# Antibody Fv variants against a bacterial orphan protein

The target was an orphan protein from bacteria: MKKTIALTHPKIKTARLVDSIKHDIKKYLGRERRKALPEGTDYWTFDCQFGATQETAVEVFTSEINKKIDEAVEQELTGFYVEILARAAAHKPKTDTTQND

Starting Fv, numbered sequentially along each chain: VH: EVQLVESGGGLVKPGGSLRLSCAASGFTFSDYRMHWVRQTPEKRLEWVATISRSGIRTYFPDSVKGRFTISRDNAKNSLYLQMNSLRAEDTAVYYCARWRSNIGRRLEAYFDVWGQGTTVTVSS VL: DIVMTQTPLSLSVTPGQPASISCKSSQRLVYSDGYSPLNWYLQKPGQSPQLLIYYASKRASGVPDRFSGSGSGTDFTLKISRVEAEDVGVYYCMQFLQFPFTFGGGTKVEIK

Folding the sequences together gives this model.
Amino acid sequence: MKKTIALTHPKIKTARLVDSIKHDIKKYLGRERRKALPEGTDYWTFDCQFGATQETAVEVFTSEINKKIDEAVEQELTGFYVEILARAAAHKPKTDTTQND
Amino acid sequence: EVQLVESGGGLVKPGGSLRLSCAASGFTFSDYRMHWVRQTPEKRLEWVATISRSGIRTYFPDSVKGRFTISRDNAKNSLYLQMNSLRAEDTAVYYCARWRSNIGRRLEAYFDVWGQGTTVTVSS
Amino acid sequence: DIVMTQTPLSLSVTPGQPASISCKSSQRLVYSDGYSPLNWYLQKPGQSPQLLIYYASKRASGVPDRFSGSGSGTDFTLKISRVEAEDVGVYYCMQFLQFPFTFGGGTKVEIK
């Protein structure tokens, strides 16, 4: 998911719009987590970024996205950019920190 | 004390390669998006590369895309710029710069810390 | 690419007098209400650039209140109400509406 999402709508109140956006993101994450894993991987993880625009976006954990949406509303932004990219991952093997992120 | 220190600059012929390093200290390096910005002999500033804090996302202007690669090692608090197929117009002082971006209590987006720079000269 | 044009190229100012630097963009720098994606940096002699103003008008931490930024759309101004010796250097505007991020050509400020 790479999207610029509007926080304003001509007929929908901001609070209801925000609830709908959060719900859609939750559904997206759930759907991606249930996809078949490539051979040699154990789970799906997500590489996320969030910002007022793509150019100013910073990487965030998936658990922070809802708080960041609320902050964007508090700052009276008319929209935001969210990026959620699924990545198949393996539990860290006994190889030490050389592949650490 | 927050500090960025560049190294690896030098004299190289056109078509050659160099690898620049930036050593970070005094802050949690892995929390920050990092950039390379260069200053030409004419004192023009040019953005050169961006890397996200995890290293997964990189961005470049067309002038260097395909020739330059940005990377980081968060375990070593180090940022790198691999420069290939160097041209005379790549002659510059290269700075590493820390980007600060926030939409929390206030909207922020700027380079808040710069290194001292390392000089790259591309000449026959 | 968004072209950033600074004028003048240089200023020679008597200490205590005001200075004004113009930055014009080839495209409107419009981002959410009240925020223009434009920053000002100062490079003092022998130093690296440092932030002065962000989002066109907001002073960075530790920047004296004699520095002010204003403008919107395509026209932006940096003002120094009373120039001091420590204000010597090259001033750059930068847009971050879109990649590539682009800088103005710089304005050199000197003391007479």

All structures and binding changes described here were predicted by computation, not measured.

1. Introduced into the starting Fv, which served as the first reference, heavy-chain S54R gave a lower predicted affinity. In CDR-H2, S54 had hydrogen-bonded to target E59 through its backbone and its hydroxyl. Losing that hydroxyl may have mattered more than gaining a charge complementary to E59, but the candidate could not be placed reliably on the target.

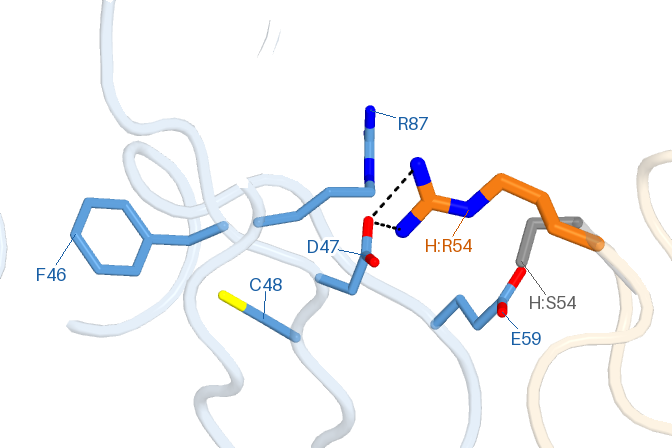
Heavy-chain S54R, with the old side chain in gray, the new one in orange, and target residues including D47, E59 and R87 in blue. Each close-up shows one of several predicted models, with close polar atoms joined by dashes; the text counts only contacts that most of the models share.

2. With the reference as the baseline, heavy-chain I103M lowered predicted affinity. I103, in CDR-H3, had rested against target F50 and A72. No dependable binding position emerged with methionine, so it could only be inferred that a compact, branched side chain suited this patch better than a longer, flexible one.

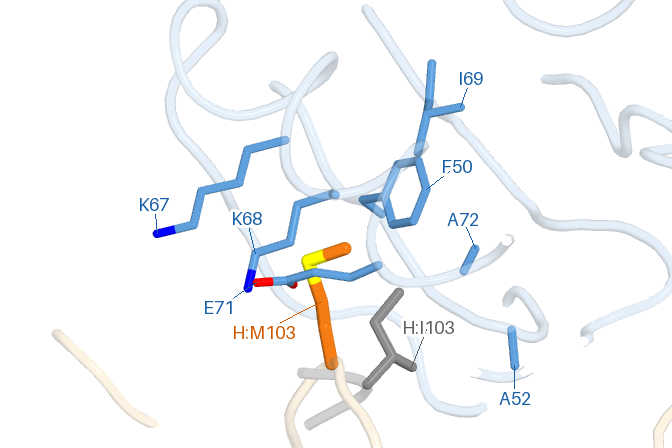
Heavy-chain I103M, overlaid on the reference pose, near target F50, E71 and A72.

3. In the computation, light-chain F99Y appeared to compromise binding severely. The F99 ring, in CDR-L3, had lain against target E55. Tyrosine adds only a hydroxyl, which may have lacked room or been costly to bury, though the candidate's placement was too uncertain to tell.

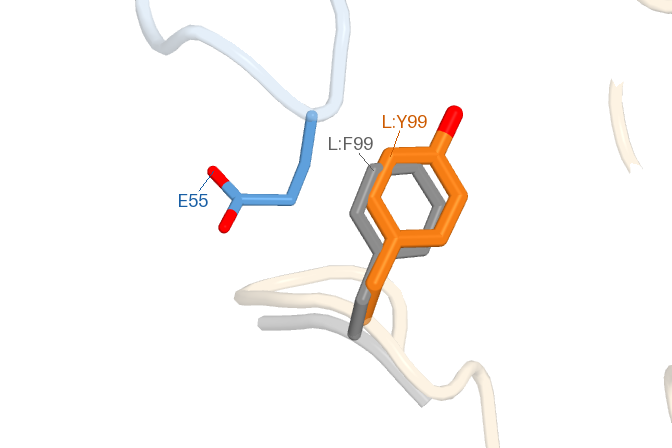
Light-chain F99Y, overlaid on the reference pose, beside target E55.

4. Light-chain P37F likely favored complex formation, by a large predicted margin. Proline at this CDR-L1 position had made no lasting contact, whereas phenylalanine packed against target T53 and T56, plausibly filling a space beside their methyl groups. Elsewhere, heavy-chain L107 met target L77, and light-chain Y35 gained a hydrogen bond to the backbone of target Q75. This candidate became the reference.

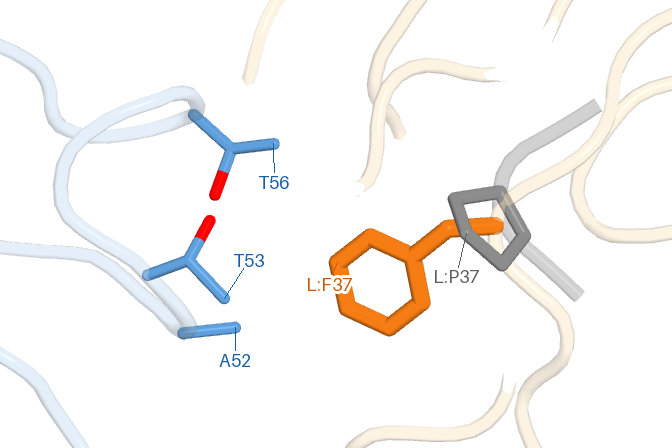
Light-chain P37F with target A52, T53 and T56.

5. Carrying light-chain Y35N, the binder was predicted to attach far less firmly. Y35, in CDR-L1, had hydrogen-bonded to the backbone and side chain of target Q75 and leaned on target L77. Asparagine kept no consistent contact, probably because it was too short to span the gap. A new hydrogen bond from the heavy-chain R53 backbone to target E59 did not compensate, and Y35 stayed.

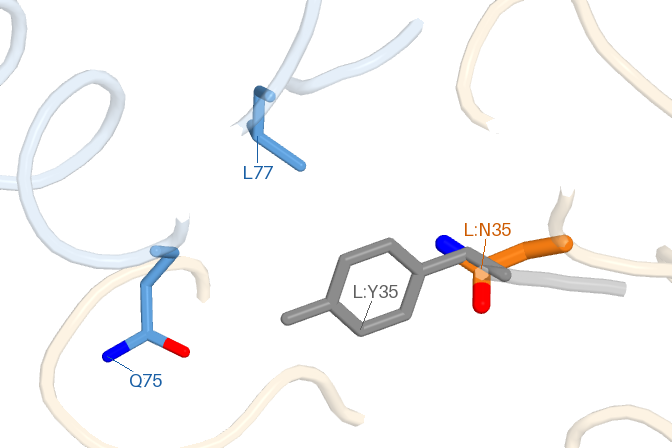
Light-chain Y35N with target Q75 and L77.

6. Per the model, heavy-chain S52G probably lowered affinity for the target. S52, in CDR-H2, had hydrogen-bonded to and packed against target E59, which glycine only grazed. Heavy-chain L107 also lost its contact with target L77. The missing hydroxyl and a looser loop were both plausible causes, and serine was retained.

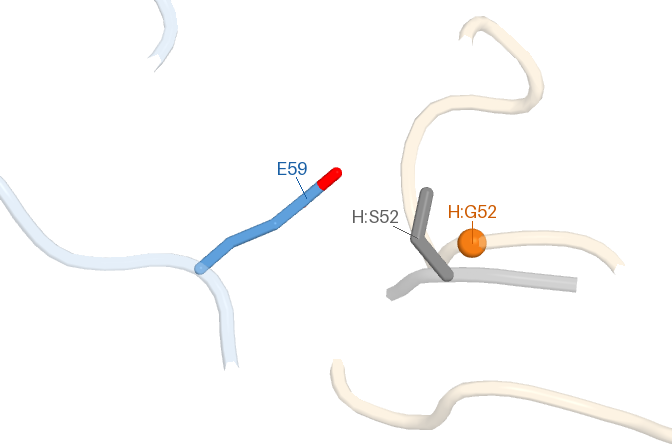
Heavy-chain S52G beside target E59.

7. Introduced into the reference, heavy-chain I103Y gave a sharply reduced predicted affinity. Isoleucine had fitted against target F50, E71 and A72, while the tyrosine candidate had no well-defined bound arrangement. Together with the methionine result, this suggested a site that selected for shape and had little room for a longer or bulkier side chain.

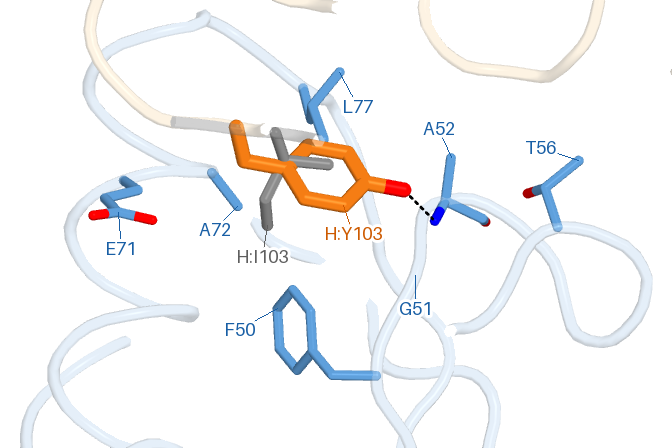
Heavy-chain I103Y among target residues including F50, E71, A72 and L77.

8. Relative to the reference, heavy-chain Y59Q lowered computed affinity. Y59, in CDR-H2, had formed a hydrogen bond with target Q49, but its replacement found no stable partner. Glutamine can make such bonds, so the reach and rigidity of the ring probably mattered in positioning the polar group. Y59 was kept.

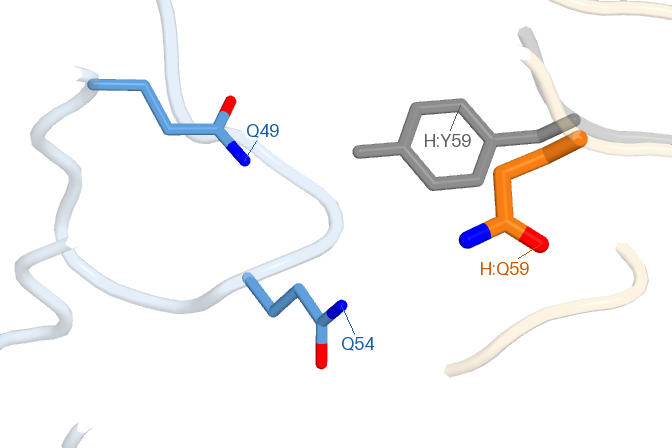
Heavy-chain Y59Q with target Q49 and Q54.

9. As modelled, heavy-chain R57Y appeared to compromise binding. In CDR-H2, R57 had formed salt bridges with target E59 and E83, hydrogen-bonded to the backbone of target D47 and packed along target Q49. The candidate sat differently on the target, with tyrosine against E74 and Q75 instead. The shift suggested that arginine helped anchor the original orientation, and the substitution was dropped.

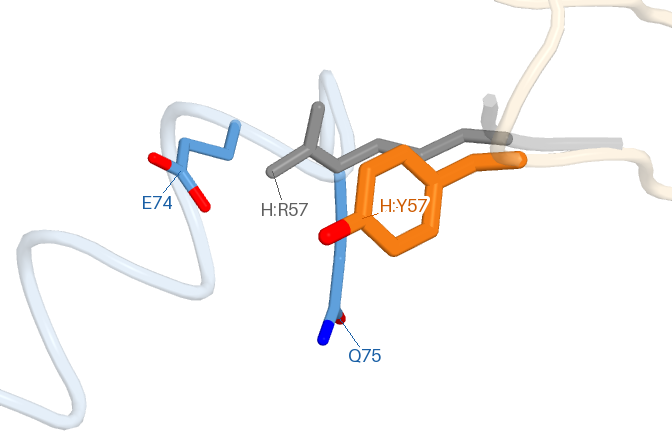
Heavy-chain R57Y near target E74 and Q75, with the previous binder overlaid on the new pose.

10. Light-chain Y31L was predicted to favor complex formation. Y31, in CDR-L1, had packed against target T53, which leucine hardly reached, so the direct contact did not explain the gain. Nearby, however, light-chain D33 acquired a hydrogen bond to the backbone of target T78. The smaller side chain may have let the loop settle more favorably. This candidate became the reference, with light-chain P37F still in place.

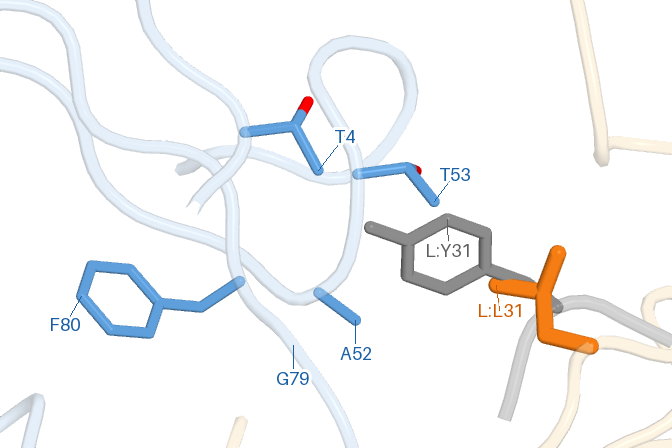
Light-chain Y31L with target residues including A52, T53, G79 and F80.

11. With heavy-chain R57F, the binder was expected to hold the target much less firmly. Phenylalanine could supply neither arginine's salt bridges to target E59 and E83 nor its hydrogen bond to the target D47 backbone, and no trustworthy complex emerged. As with tyrosine, an uncharged ring seemed a poor match for this acidic surface.

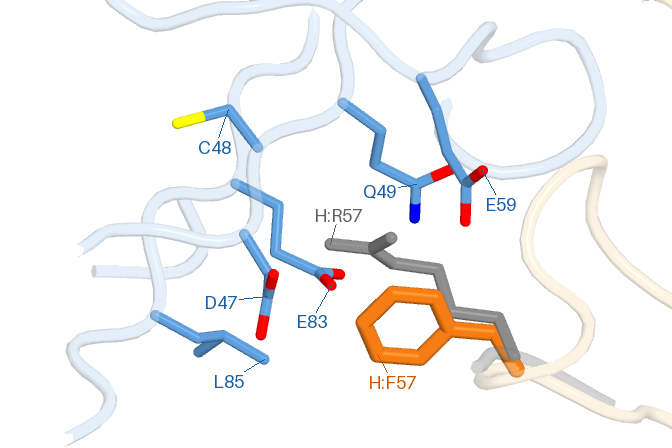
Heavy-chain R57F, overlaid on the reference pose, near target D47, Q49, E59 and E83.

12. According to the model, heavy-chain S54N probably lowered affinity a great deal. Asparagine kept the backbone hydrogen bond to target E59, but its side chain merely packed where serine's had bonded. Heavy-chain S52 lost its packing against E59, heavy-chain R57 lost its salt bridge to it, and light-chain D33 lost its bond to the target T78 backbone. New contacts from heavy-chain R53 to target V58 and E59 did not offset this. Taken with S54R, the result implied that this position needed serine's small hydroxyl side chain.

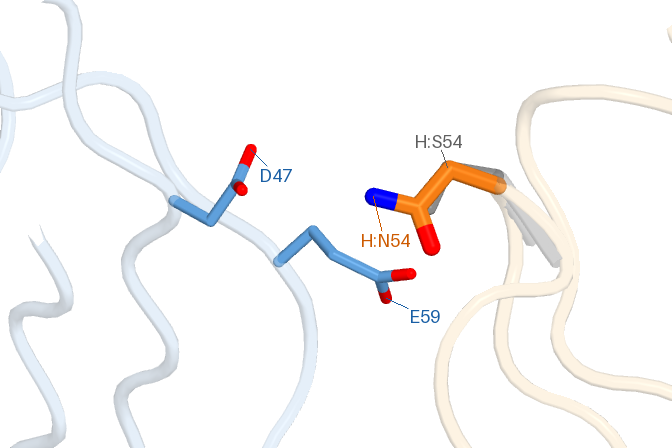
Heavy-chain S54N with target D47 and E59.

13. Placed in the reference, heavy-chain G104Y gave a greatly compromised predicted affinity. G104, in CDR-H3, had hydrogen-bonded through its backbone to target Q75. A large ring may have crowded the target helix or prevented a loop shape open to glycine, but the candidate's binding geometry remained unresolved. Glycine stayed.

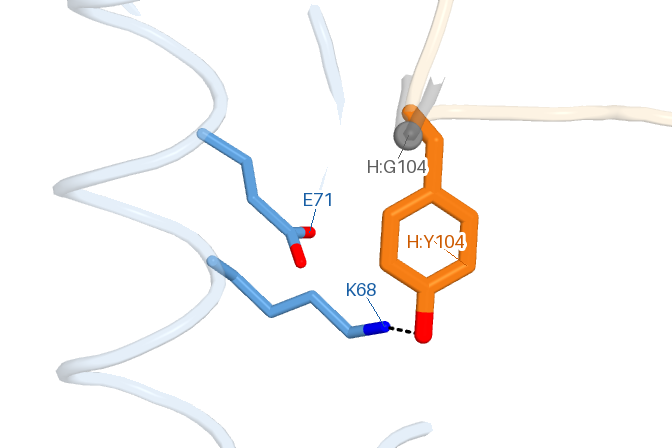
Heavy-chain G104Y near target K68 and E71.

14. Against the reference, heavy-chain R53Q raised predicted affinity. At this CDR-H2 position, glutamine packed against target E59 and hydrogen-bonded to its backbone just as arginine had, so the positive charge seemed unnecessary. The gain may have been indirect, since heavy-chain R33 added a hydrogen bond to the backbone of target A57 and heavy-chain W99 came against target T56. The substitution was carried forward in the new reference.

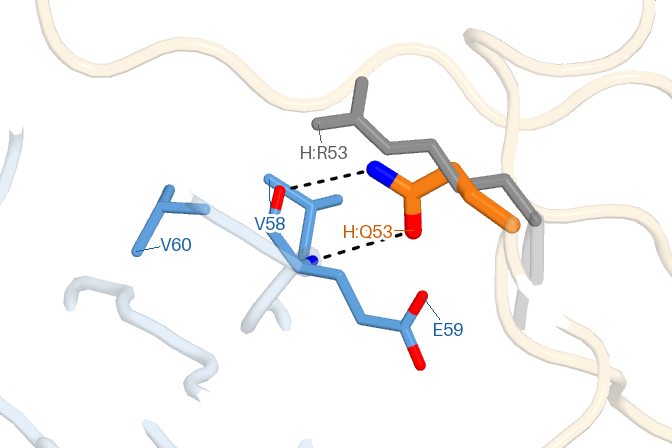
Heavy-chain R53Q with target V58, E59 and V60.

15. In the prediction, heavy-chain Q53Y appeared to weaken binding markedly. Tyrosine preserved glutamine's packing against target E59 and the hydrogen bond to its backbone, so local contacts did not account for the drop. Heavy-chain W99 did lose contact with target T56, hinting that the ring disturbed the fit elsewhere. Q53 was retained.

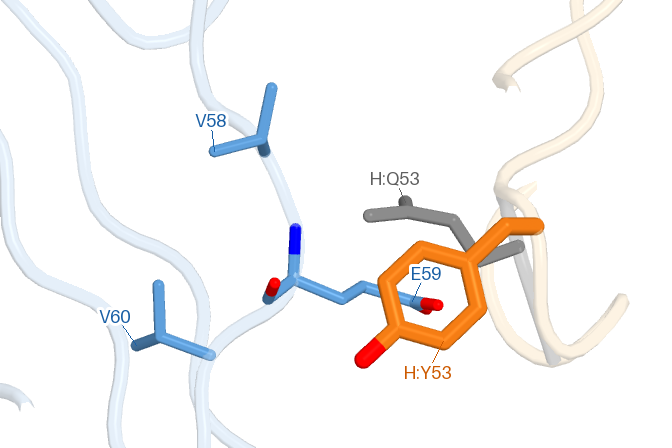
Heavy-chain Q53Y with target V58, E59 and V60.

16. Heavy-chain R105S likely left complex formation about unchanged, as computed. Arginine and serine alike hydrogen-bonded to target Q75 through the CDR-H3 backbone, which would explain why exchanging these side chains mattered little. The reference kept R105.

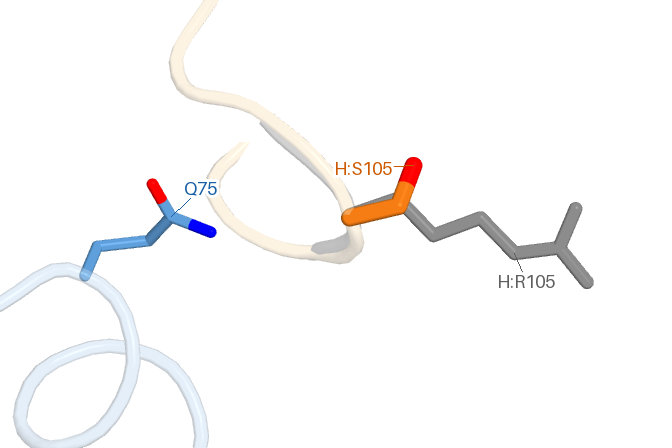
Heavy-chain R105S beside target Q75.

The best design overall was candidate 14, which combined light-chain P37F and Y31L with heavy-chain R53Q. It was predicted to bind far better than the starting Fv, and its interface was modelled with confidence.

Its sequence: VH: EVQLVESGGGLVKPGGSLRLSCAASGFTFSDYRMHWVRQTPEKRLEWVATISQSGIRTYFPDSVKGRFTISRDNAKNSLYLQMNSLRAEDTAVYYCARWRSNIGRRLEAYFDVWGQGTTVTVSS VL: DIVMTQTPLSLSVTPGQPASISCKSSQRLVLSDGYSFLNWYLQKPGQSPQLLIYYASKRASGVPDRFSGSGSGTDFTLKISRVEAEDVGVYYCMQFLQFPFTFGGGTKVEIK

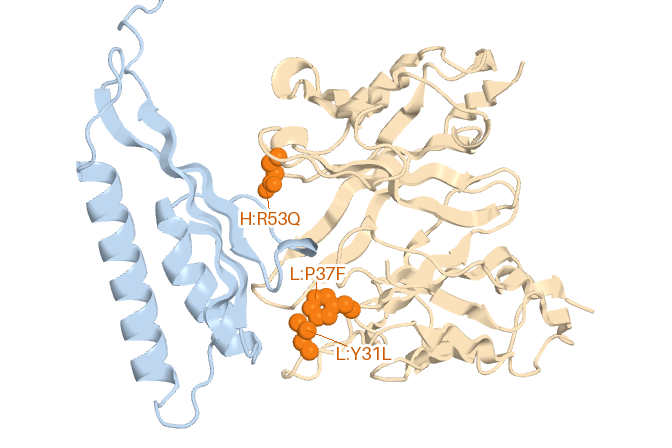
The whole final complex, with the target in pale blue, the binder in pale orange, and light-chain L31 and F37 and heavy-chain Q53 as orange spheres.

Around target E59, the predictions favored precisely placed polar groups in CDR-H2: small hydroxyls at heavy-chain S52 and S54, and glutamine over arginine or tyrosine at heavy-chain position 53. They also favored the long, positive side chain of heavy-chain R57, bridging target E59 and E83, and the reach of heavy-chain Y59 toward target Q49.

Elsewhere, the predictions favored a close fit of shape. Branched heavy-chain I103 suited the patch at target F50 and A72, while the backbone of heavy-chain G104 and R105 engaged target Q75, with serine also tolerated at 105. The preferred aromatic residues were light-chain F37 against target T53 and T56, light-chain Y35 at target Q75 and L77, and light-chain F99 against target E55. At light-chain position 31, leucine was preferred to tyrosine.

On these predictions, the changes to avoid were larger side chains at heavy-chain 54, 103 and 104, rings at heavy-chain 53 and 57, removal of the hydroxyl at heavy-chain 52, shorter amides in place of heavy-chain Y59 or light-chain Y35, and an added hydroxyl on light-chain F99.